Q: A phenylalanine sits between tyrosines and leucines on an oily helical face of the target, the N-terminal domain of the type 4 secretion system protein PilS from Alcaligenaceae. A 72-residue minibinder is set against it.

Target: MTSYLMYLALFAALIGIYYGLQSQGDRQNKQQIFLSDFGSLTLAAKNNRSTDGYTSITLANLQSSKQLPTNMAGYSGGTLTHVYGGTVSLATTQATFTWTFAGVPVEDCPVVRNKIVMNNPNATITACATSGATSLAVTQN

Starting binder: SYEEVIERIIRLIIRLQRELPDRQQNGQISQQERQRMLRKIKIALELLAILLFNPGNADLEEINEIADEIEQ

The two are predicted to dock like this:
Amino acid sequence: MTSYLMYLALFAALIGIYYGLQSQGDRQNKQQIFLSDFGSLTLAAKNNRSTDGYTSITLANLQSSKQLPTNMAGYSGGTLTHVYGGTVSLATTQATFTWTFAGVPVEDCPVVRNKIVMNNPNATITACATSGATSLAVTQN
Amino acid sequence: SYEEVIERIIRLIIRLQRELPDRQQNGQISQQERQRMLRKIKIALELLAILLFNPGNADLEEINEIADEIEQ
Repeated sequence: MTSYLMYLALFAALIGIYYGLQSQGDRQNKQQIFLSDFGSLTLAAKNNRSTDGYTSITLANLQSSKQLPTNMAGYSGGTLTHVYGGTVSLATTQATFTWTFAGVPVEDCPVVRNKIVMNNPNATITACATSGATSLAVTQN
Repeated sequence: SYEEVIERIIRLIIRLQRELPDRQQNGQISQQERQRMLRKIKIALELLAILLFNPGNADLEEINEIADEIEQ
């Protein structure tokens, strides 16, 4: 009787640990998708720099020339969304381009931001919100 | 032998659940390998559920064979 109760308590604990491990993998997978998409969006902007700098680059142009990431290939209504479900927008000047990712979760923002900083040391990047979701804006030359 | 099989399955699950984060922390696991390990843990939990909640239908020899395959 007491052995059976001990086994039940262990079983419940092992199930809890299993779900924790699965949840960690899902978060890491989304972070990798986000970072891969960010890299592709960065290349899309840089590859379309002209004598007018980045001024002429639009989401519509990038969509029509098929330079948006394939997991974002559903862009057809003027709205581009990232893996966390928020909107992605592009702002350009002659010298810079800014990709803005609305709705980056508070628990994921520090991880993806740190990796963007490491890989893009000259970028200007907004700080992560301490509560709620972050509108993460990354400005590059 | 029933309790011995229960304890074997528990130890197997504990080992797998320690090994997965250790390999992940060391950068030694691909996403595919991670999913395979999670499937092994899920199968072992299902075996444990049979042993605890449906012992009259538990085939200990078959359970040990499945555990052997997981341990490879």

How do they meet?

A: The binder's first helix lies along the target's Tyr7, Leu10, Leu14 and Leu21. Its second covers that phenylalanine, Phe11, along with Tyr4, Leu8 and Tyr18. At one end, the target turns polar around Asp26, Gln28 and Asn29. All structures and binding effects here come from computation, not measurement.

Q: What does Gln31Glu do in the binder's second helix, where the glutamine only grazes the target's Asn29?

A: Predicted affinity stays about level. Glu31 sits near the target's like-charged Asp26, while the binder's Arg34 gains a salt bridge to Asp26 and loses its hydrogen bond to the target's Leu21 backbone. These effects may cancel. The starting design remains the current lead.

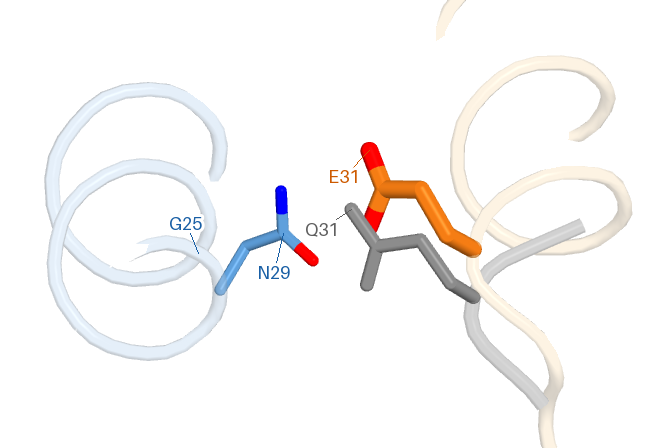
Gln31Glu near the target's Gly25 and Asn29, with the old side chain gray, the new one orange and target residues blue. Dashes in these pictures mark polar contacts in a single prediction; the text counts only contacts that most of the models share.

Q: And Glu7Leu/Lys42Met? The binder's Glu7 rests against the target's Tyr7 and hydrogen-bonds to it, while Lys42 leans on the target's Tyr18.

A: This mutant is predicted to bind far worse, with no reliable placement on the target. Neither new side chain can replace that hydrogen bond, a plausible cause, but the two mutations cannot be separated here.

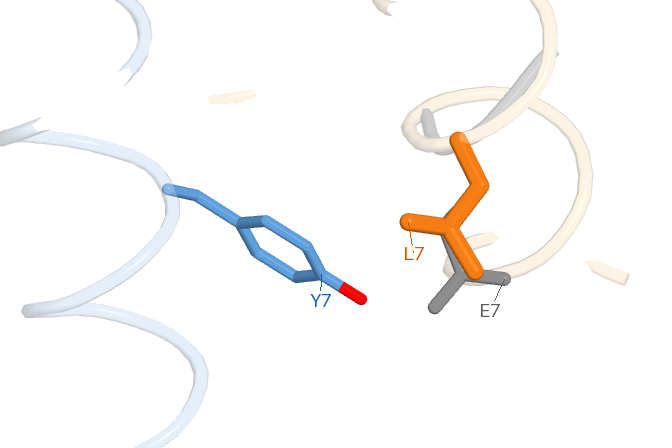
Glu7Leu, laid onto the earlier design's pose, beside the target's Tyr7.

Q: In the binder, Gln24 hydrogen-bonds to the target's Gln28, and Leu48 contacts the target's Phe11. What about Gln24Glu/Leu48Phe?

A: The calculation has no real preference. Phe48 spreads across the target's Tyr7, Phe11 and Leu14, but Glu24 loses the hydrogen bond and the binder's Glu7 stops packing against Tyr7. Gains may offset losses, and neither mutation is kept.

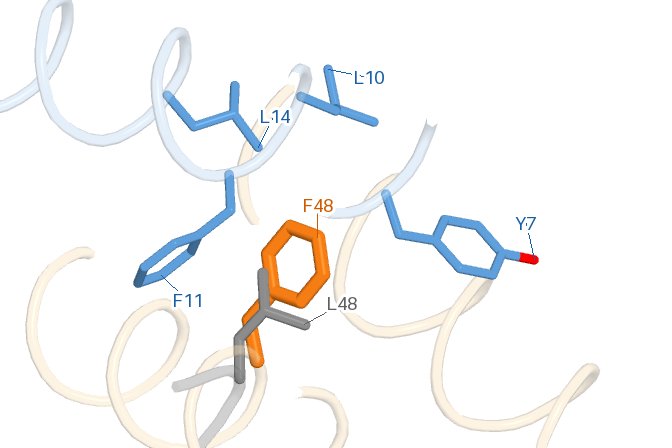
Leu48Phe among the target's Tyr7, Leu10, Phe11 and Leu14.

Q: The binder's Gln17 hydrogen-bonds to the backbone of the target's Leu14 and touches its Ile17 and Leu21. How does Gln17Met fare?

A: It is predicted to bind about as well. Methionine nestles among the target's Leu14, Ile17, Tyr18 and Leu21, so added nonpolar contact may just repay the lost hydrogen bond. The current lead stands.

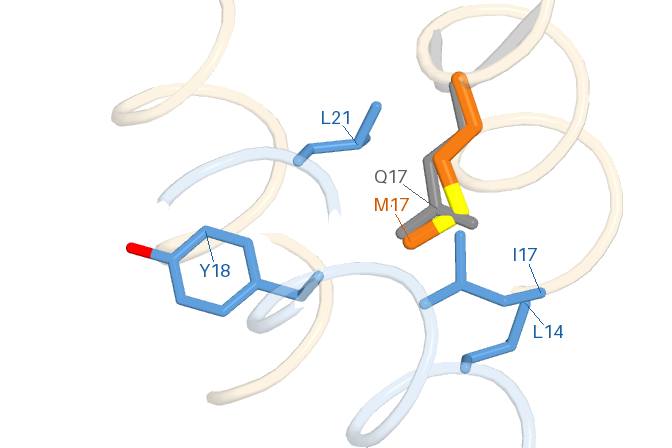
Gln17Met with the target's Leu14, Ile17, Tyr18 and Leu21.

Q: What happens with Arg34Ser/Leu45Trp? The binder's Arg34 lies over the target's Gly25 and bonds to its Leu21 backbone, and Leu45 sits between the target's Phe11, Leu14 and Tyr18.

A: Predicted affinity falls steeply, and no convincing complex emerges. Serine lacks arginine's reach and charge, while tryptophan may be too bulky for the space leucine fills. Either or both could be responsible.

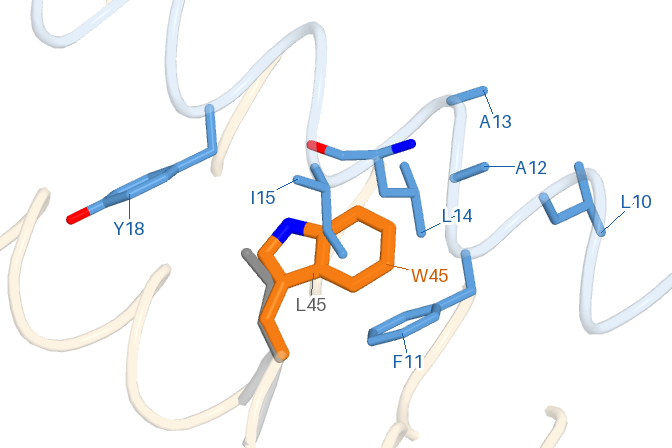
Leu45Trp, overlaid on the earlier pose, near the target's Phe11, Leu14, Ile15 and Tyr18.

Q: What about Ile43Thr, at a second-helix position with no lasting target contact?

A: Predicted binding is essentially unchanged. Threonine also stays clear of the target, which probably explains the indifference, and it is not adopted.

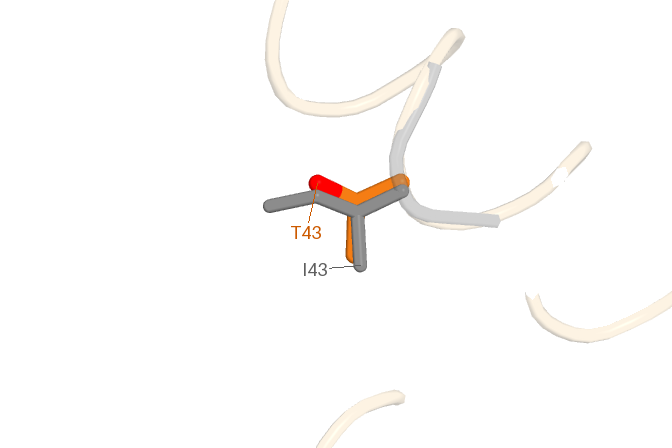
Ile43Thr, with no target residue near enough to draw.

Q: And Arg36His? That binder arginine also has no persistent contact with the target.

A: The mutant is neither favored nor disfavored by the calculation. His36 stays off the interface too, and although the binder's Leu38 now touches the target's Leu21, the current lead holds.

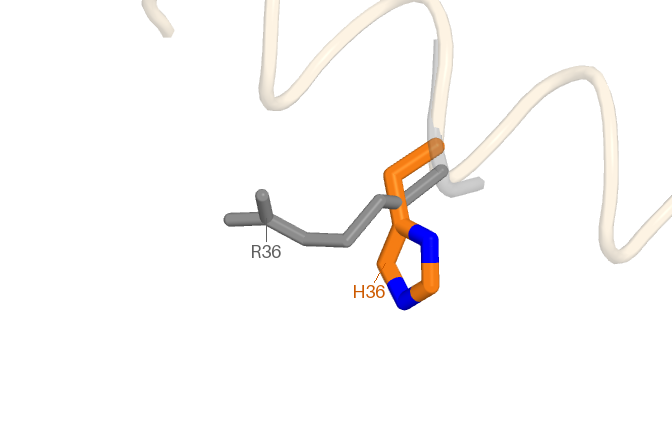
Arg36His, with no target residue within drawing range.

Q: The binder's Ile6, in the first helix, rests on the target's Tyr7. What does Ile6Val do?

A: It leaves predicted affinity much as it is. Valine still reaches Tyr7, so isoleucine's extra carbon seems dispensable. The mutation is not carried forward.

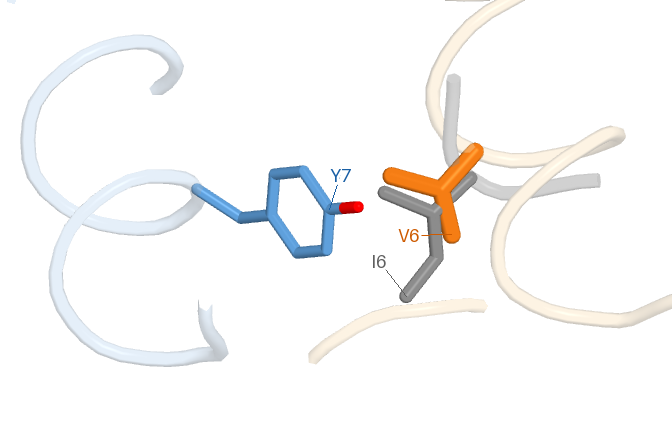
Ile6Val beside the target's Tyr7.

Q: How does Arg34Glu fare, replacing the binder arginine that meets the target's Gly25 and Leu21 backbone?

A: It is predicted to weaken binding severely, leaving no trustworthy pose. This mutation stands alone, so position 34 itself matters. The likely cost is the loss of a long, positive hydrogen-bond donor, and a negative charge near the target's Asp26 may add to it.

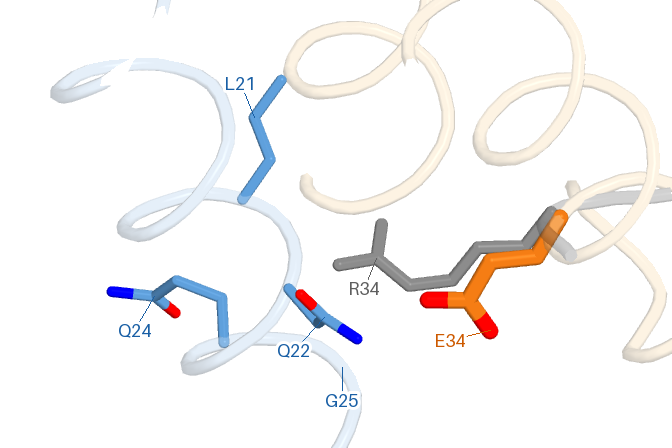
Arg34Glu, placed on the earlier pose, with the target's Leu21, Gln22, Gln24 and Gly25.

Q: What of Gln31Leu, at the binder position that skims the target's Asn29?

A: Predicted affinity hardly moves. Leucine only skims Asn29 as well, presumably finding little nonpolar surface to bury on this polar rim. The current lead keeps its glutamine.

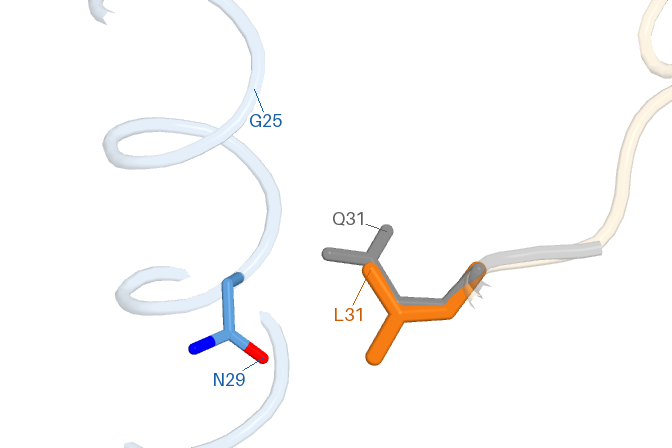
Gln31Leu near the target's Gly25 and Asn29.

Q: The binder's Ile14 just brushes the target's Leu14. What follows from Ile14Arg?

A: The mutant is predicted to bind about equally well and is set aside. Arginine makes the same glancing contact, suggesting that the position is peripheral enough for a charge to stay in water.

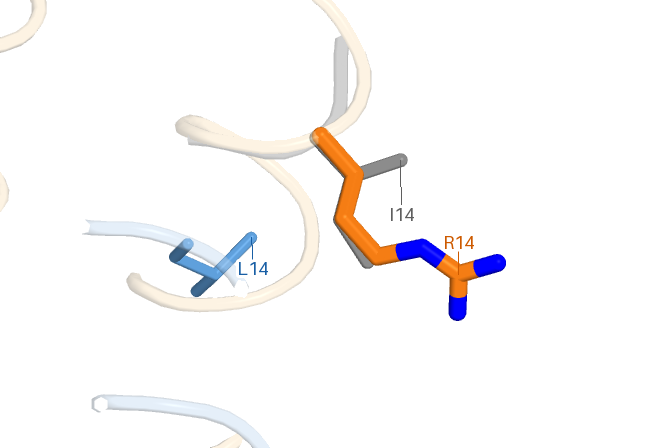
Ile14Arg next to the target's Leu14.

Q: And Leu52Ser? This binder leucine fits against the target's Tyr4, Tyr7 and Phe11, and its backbone hydrogen-bonds to Tyr4.

A: The calculation strongly disfavors it and yields no dependable binding arrangement. Serine could still offer the backbone bond, so the likelier loss is the hydrophobic bulk filling the space between those aromatic rings.

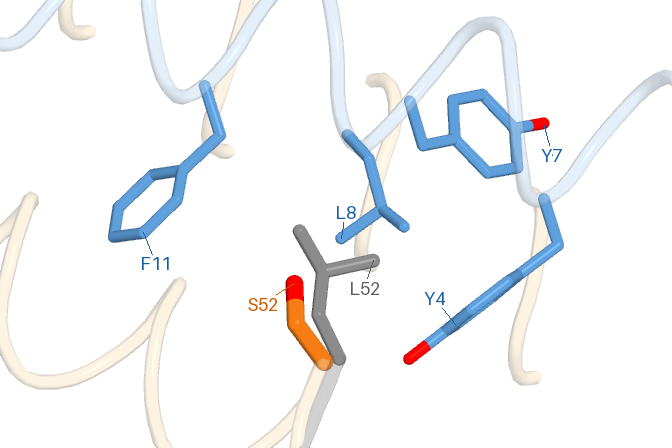
Leu52Ser, superimposed on the earlier pose, among the target's Tyr4, Tyr7, Leu8 and Phe11.

Q: What about Glu7Ile/Gln24Glu? The original binder residues hydrogen-bond to the target's Tyr7 and Gln28, respectively.

A: Predicted affinity drops sharply, and the binder's placement becomes uncertain. Gln24Glu is tolerated alongside Leu48Phe, whereas both mutants that make position 7 nonpolar fare badly. That points toward Glu7 and its bond to the tyrosine, though no mutant changes it alone.

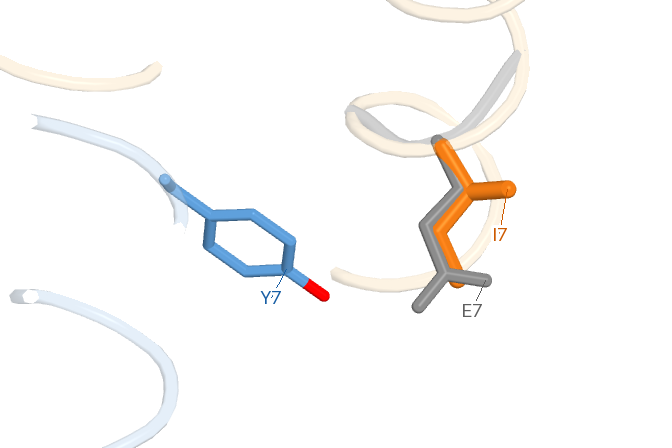
Glu7Ile, laid onto the earlier pose, beside the target's Tyr7.

Q: The binder's Pro21, in the first helix, presses on the target's Leu21. What does Pro21Gly do?

A: It is predicted to strengthen binding, and this mutant becomes the current lead. Glycine itself scarcely meets Leu21, but the binder's Leu20 now packs there. The binder's Gln24 trades its bond to the target's Gln28 for bonds to the target's Gln24 and Leu21 backbone, while the binder's Arg34 releases that backbone. Proline is rigid and cannot donate a backbone hydrogen bond, so removing it may let the helix settle more comfortably.

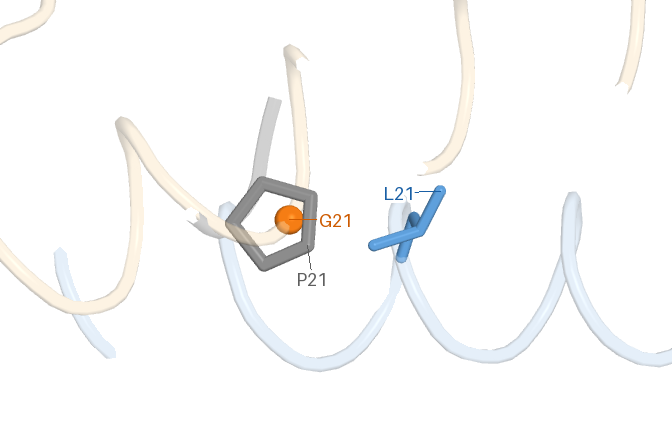
Pro21Gly opposite the target's Leu21.

Q: On that background, what about Gln17Leu/Gln31Glu? The binder's Gln17 bonds to the target's Leu14 backbone and touches its Ile17 and Leu21, while Gln31 grazes its Asn29.

A: This mutant is predicted to bind better, and both mutations join Gly21 in the current lead. Leu17 contacts the target's Leu14, Ile17, Tyr18 and Leu21, Glu31 settles against Asn29, and the binder's Lys42 leaves Tyr18. Leucine plausibly suits that oily patch, but neither mutation can take sole credit. On the starting design, Gln31Glu is neutral, as is a methionine at 17 touching the same residues, so contacts alone do not explain the gain.

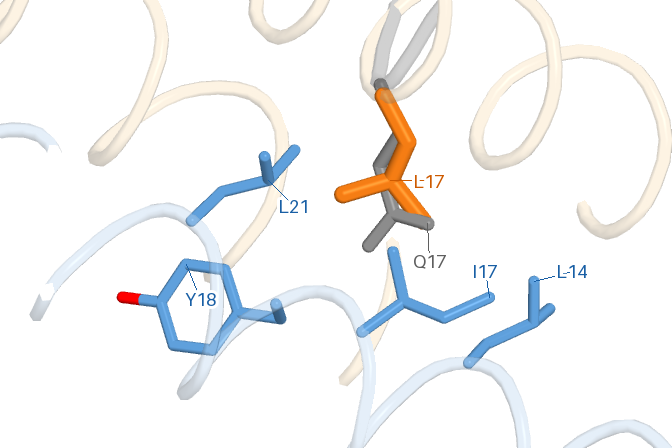
Gln17Leu with the target's Leu14, Ile17, Tyr18 and Leu21.

Q: The binder's Leu20 now rests on the target's Leu21, and Glu31 on its Asn29. How does Leu20Glu/Glu31Asp fare?

A: The pair is predicted to weaken binding greatly. Glu20 still lies against Leu21, putting a charge on a nonpolar surface, and the shorter Asp31 hardly reaches Asn29. The misplaced charge is a plausible culprit, although the effects are not separated.

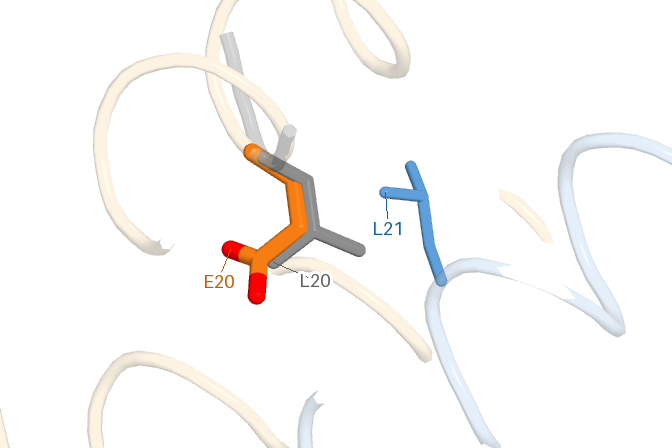
Leu20Glu against the target's Leu21.

Q: And Arg34Leu? In the current lead, the binder's arginine covers the target's Gly25 and Asp26 and forms a salt bridge with the aspartate.

A: Predicted affinity plunges, with no credible docked structure. Leucine carries no charge, so repulsion cannot be the whole story at this position. Serine, glutamate and leucine all lack arginine's long reach and positive tip, which this end of the target appears to need.

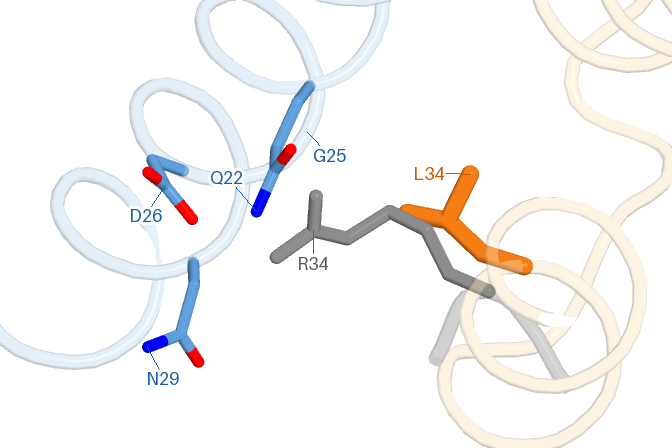
Arg34Leu, overlaid on the earlier pose, with the target's Gln22, Gly25, Asp26 and Asn29.

Q: What does Ile6Val/Ile13Thr do? These binder isoleucines touch the target's Tyr7 and Leu14, respectively.

A: The calculation rates it about even with the current lead, which stays. Val6 and Thr13 keep the same partners, and the binder's Leu45 adds contact with the target's Ile15. Smaller branched side chains apparently suffice here.

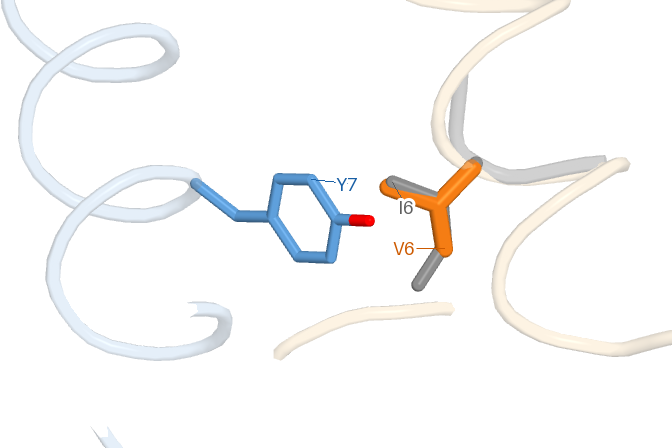
Ile6Val next to the target's Tyr7.

Q: Which design comes out best overall?

A: The one carrying Gln17Leu/Pro21Gly/Gln31Glu. It is predicted to bind far better than the starting design, with a confidently modelled interface.

Final binder: SYEEVIERIIRLIIRLLRELGDRQQNGQISEQERQRMLRKIKIALELLAILLFNPGNADLEEINEIADEIEQ

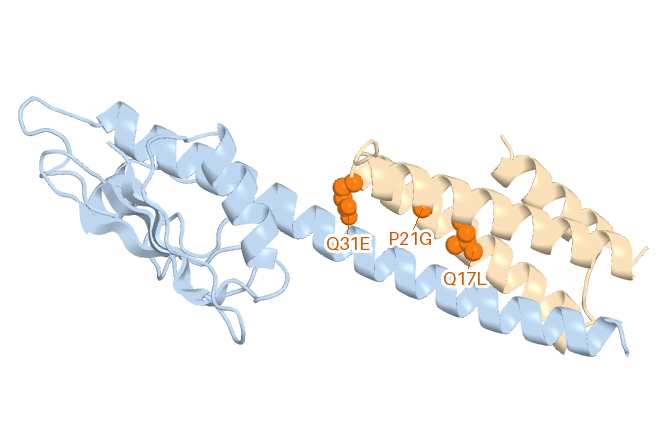
The final complex, with the target pale blue, the binder pale orange and side chains that differ from the start as orange spheres.

Q: What does this target want from a binder?

A: The predictions favor a hydrophobic stripe with polar anchors near its ends. The binder's Leu45, Leu48, Ala49, Leu52 and Phe53 surround the target's Phe11, and Leu52 has the clearest evidence for needing nonpolar bulk. The binder's Leu38 and Ile41 cover the target's Tyr18, while its Leu17 and Leu20 meet the oily patch around the target's Leu21.

For the binder's anchors, the calculation favors arginine at 34, facing the target's Asp26, and probably glutamate at 7, bonding to the target's Tyr7. It also prefers glycine to proline at binder position 21, and favors Glu31 in company with Leu17. Binder positions 6, 13, 14, 36 and 43 tolerate the changes tried.

The predictions argue against replacing the binder's Arg34 or giving position 52 a small polar side chain. Less certainly, since the evidence comes from paired mutations, they also argue against a nonpolar residue at 7, a negative charge at 20 and a tryptophan at 45.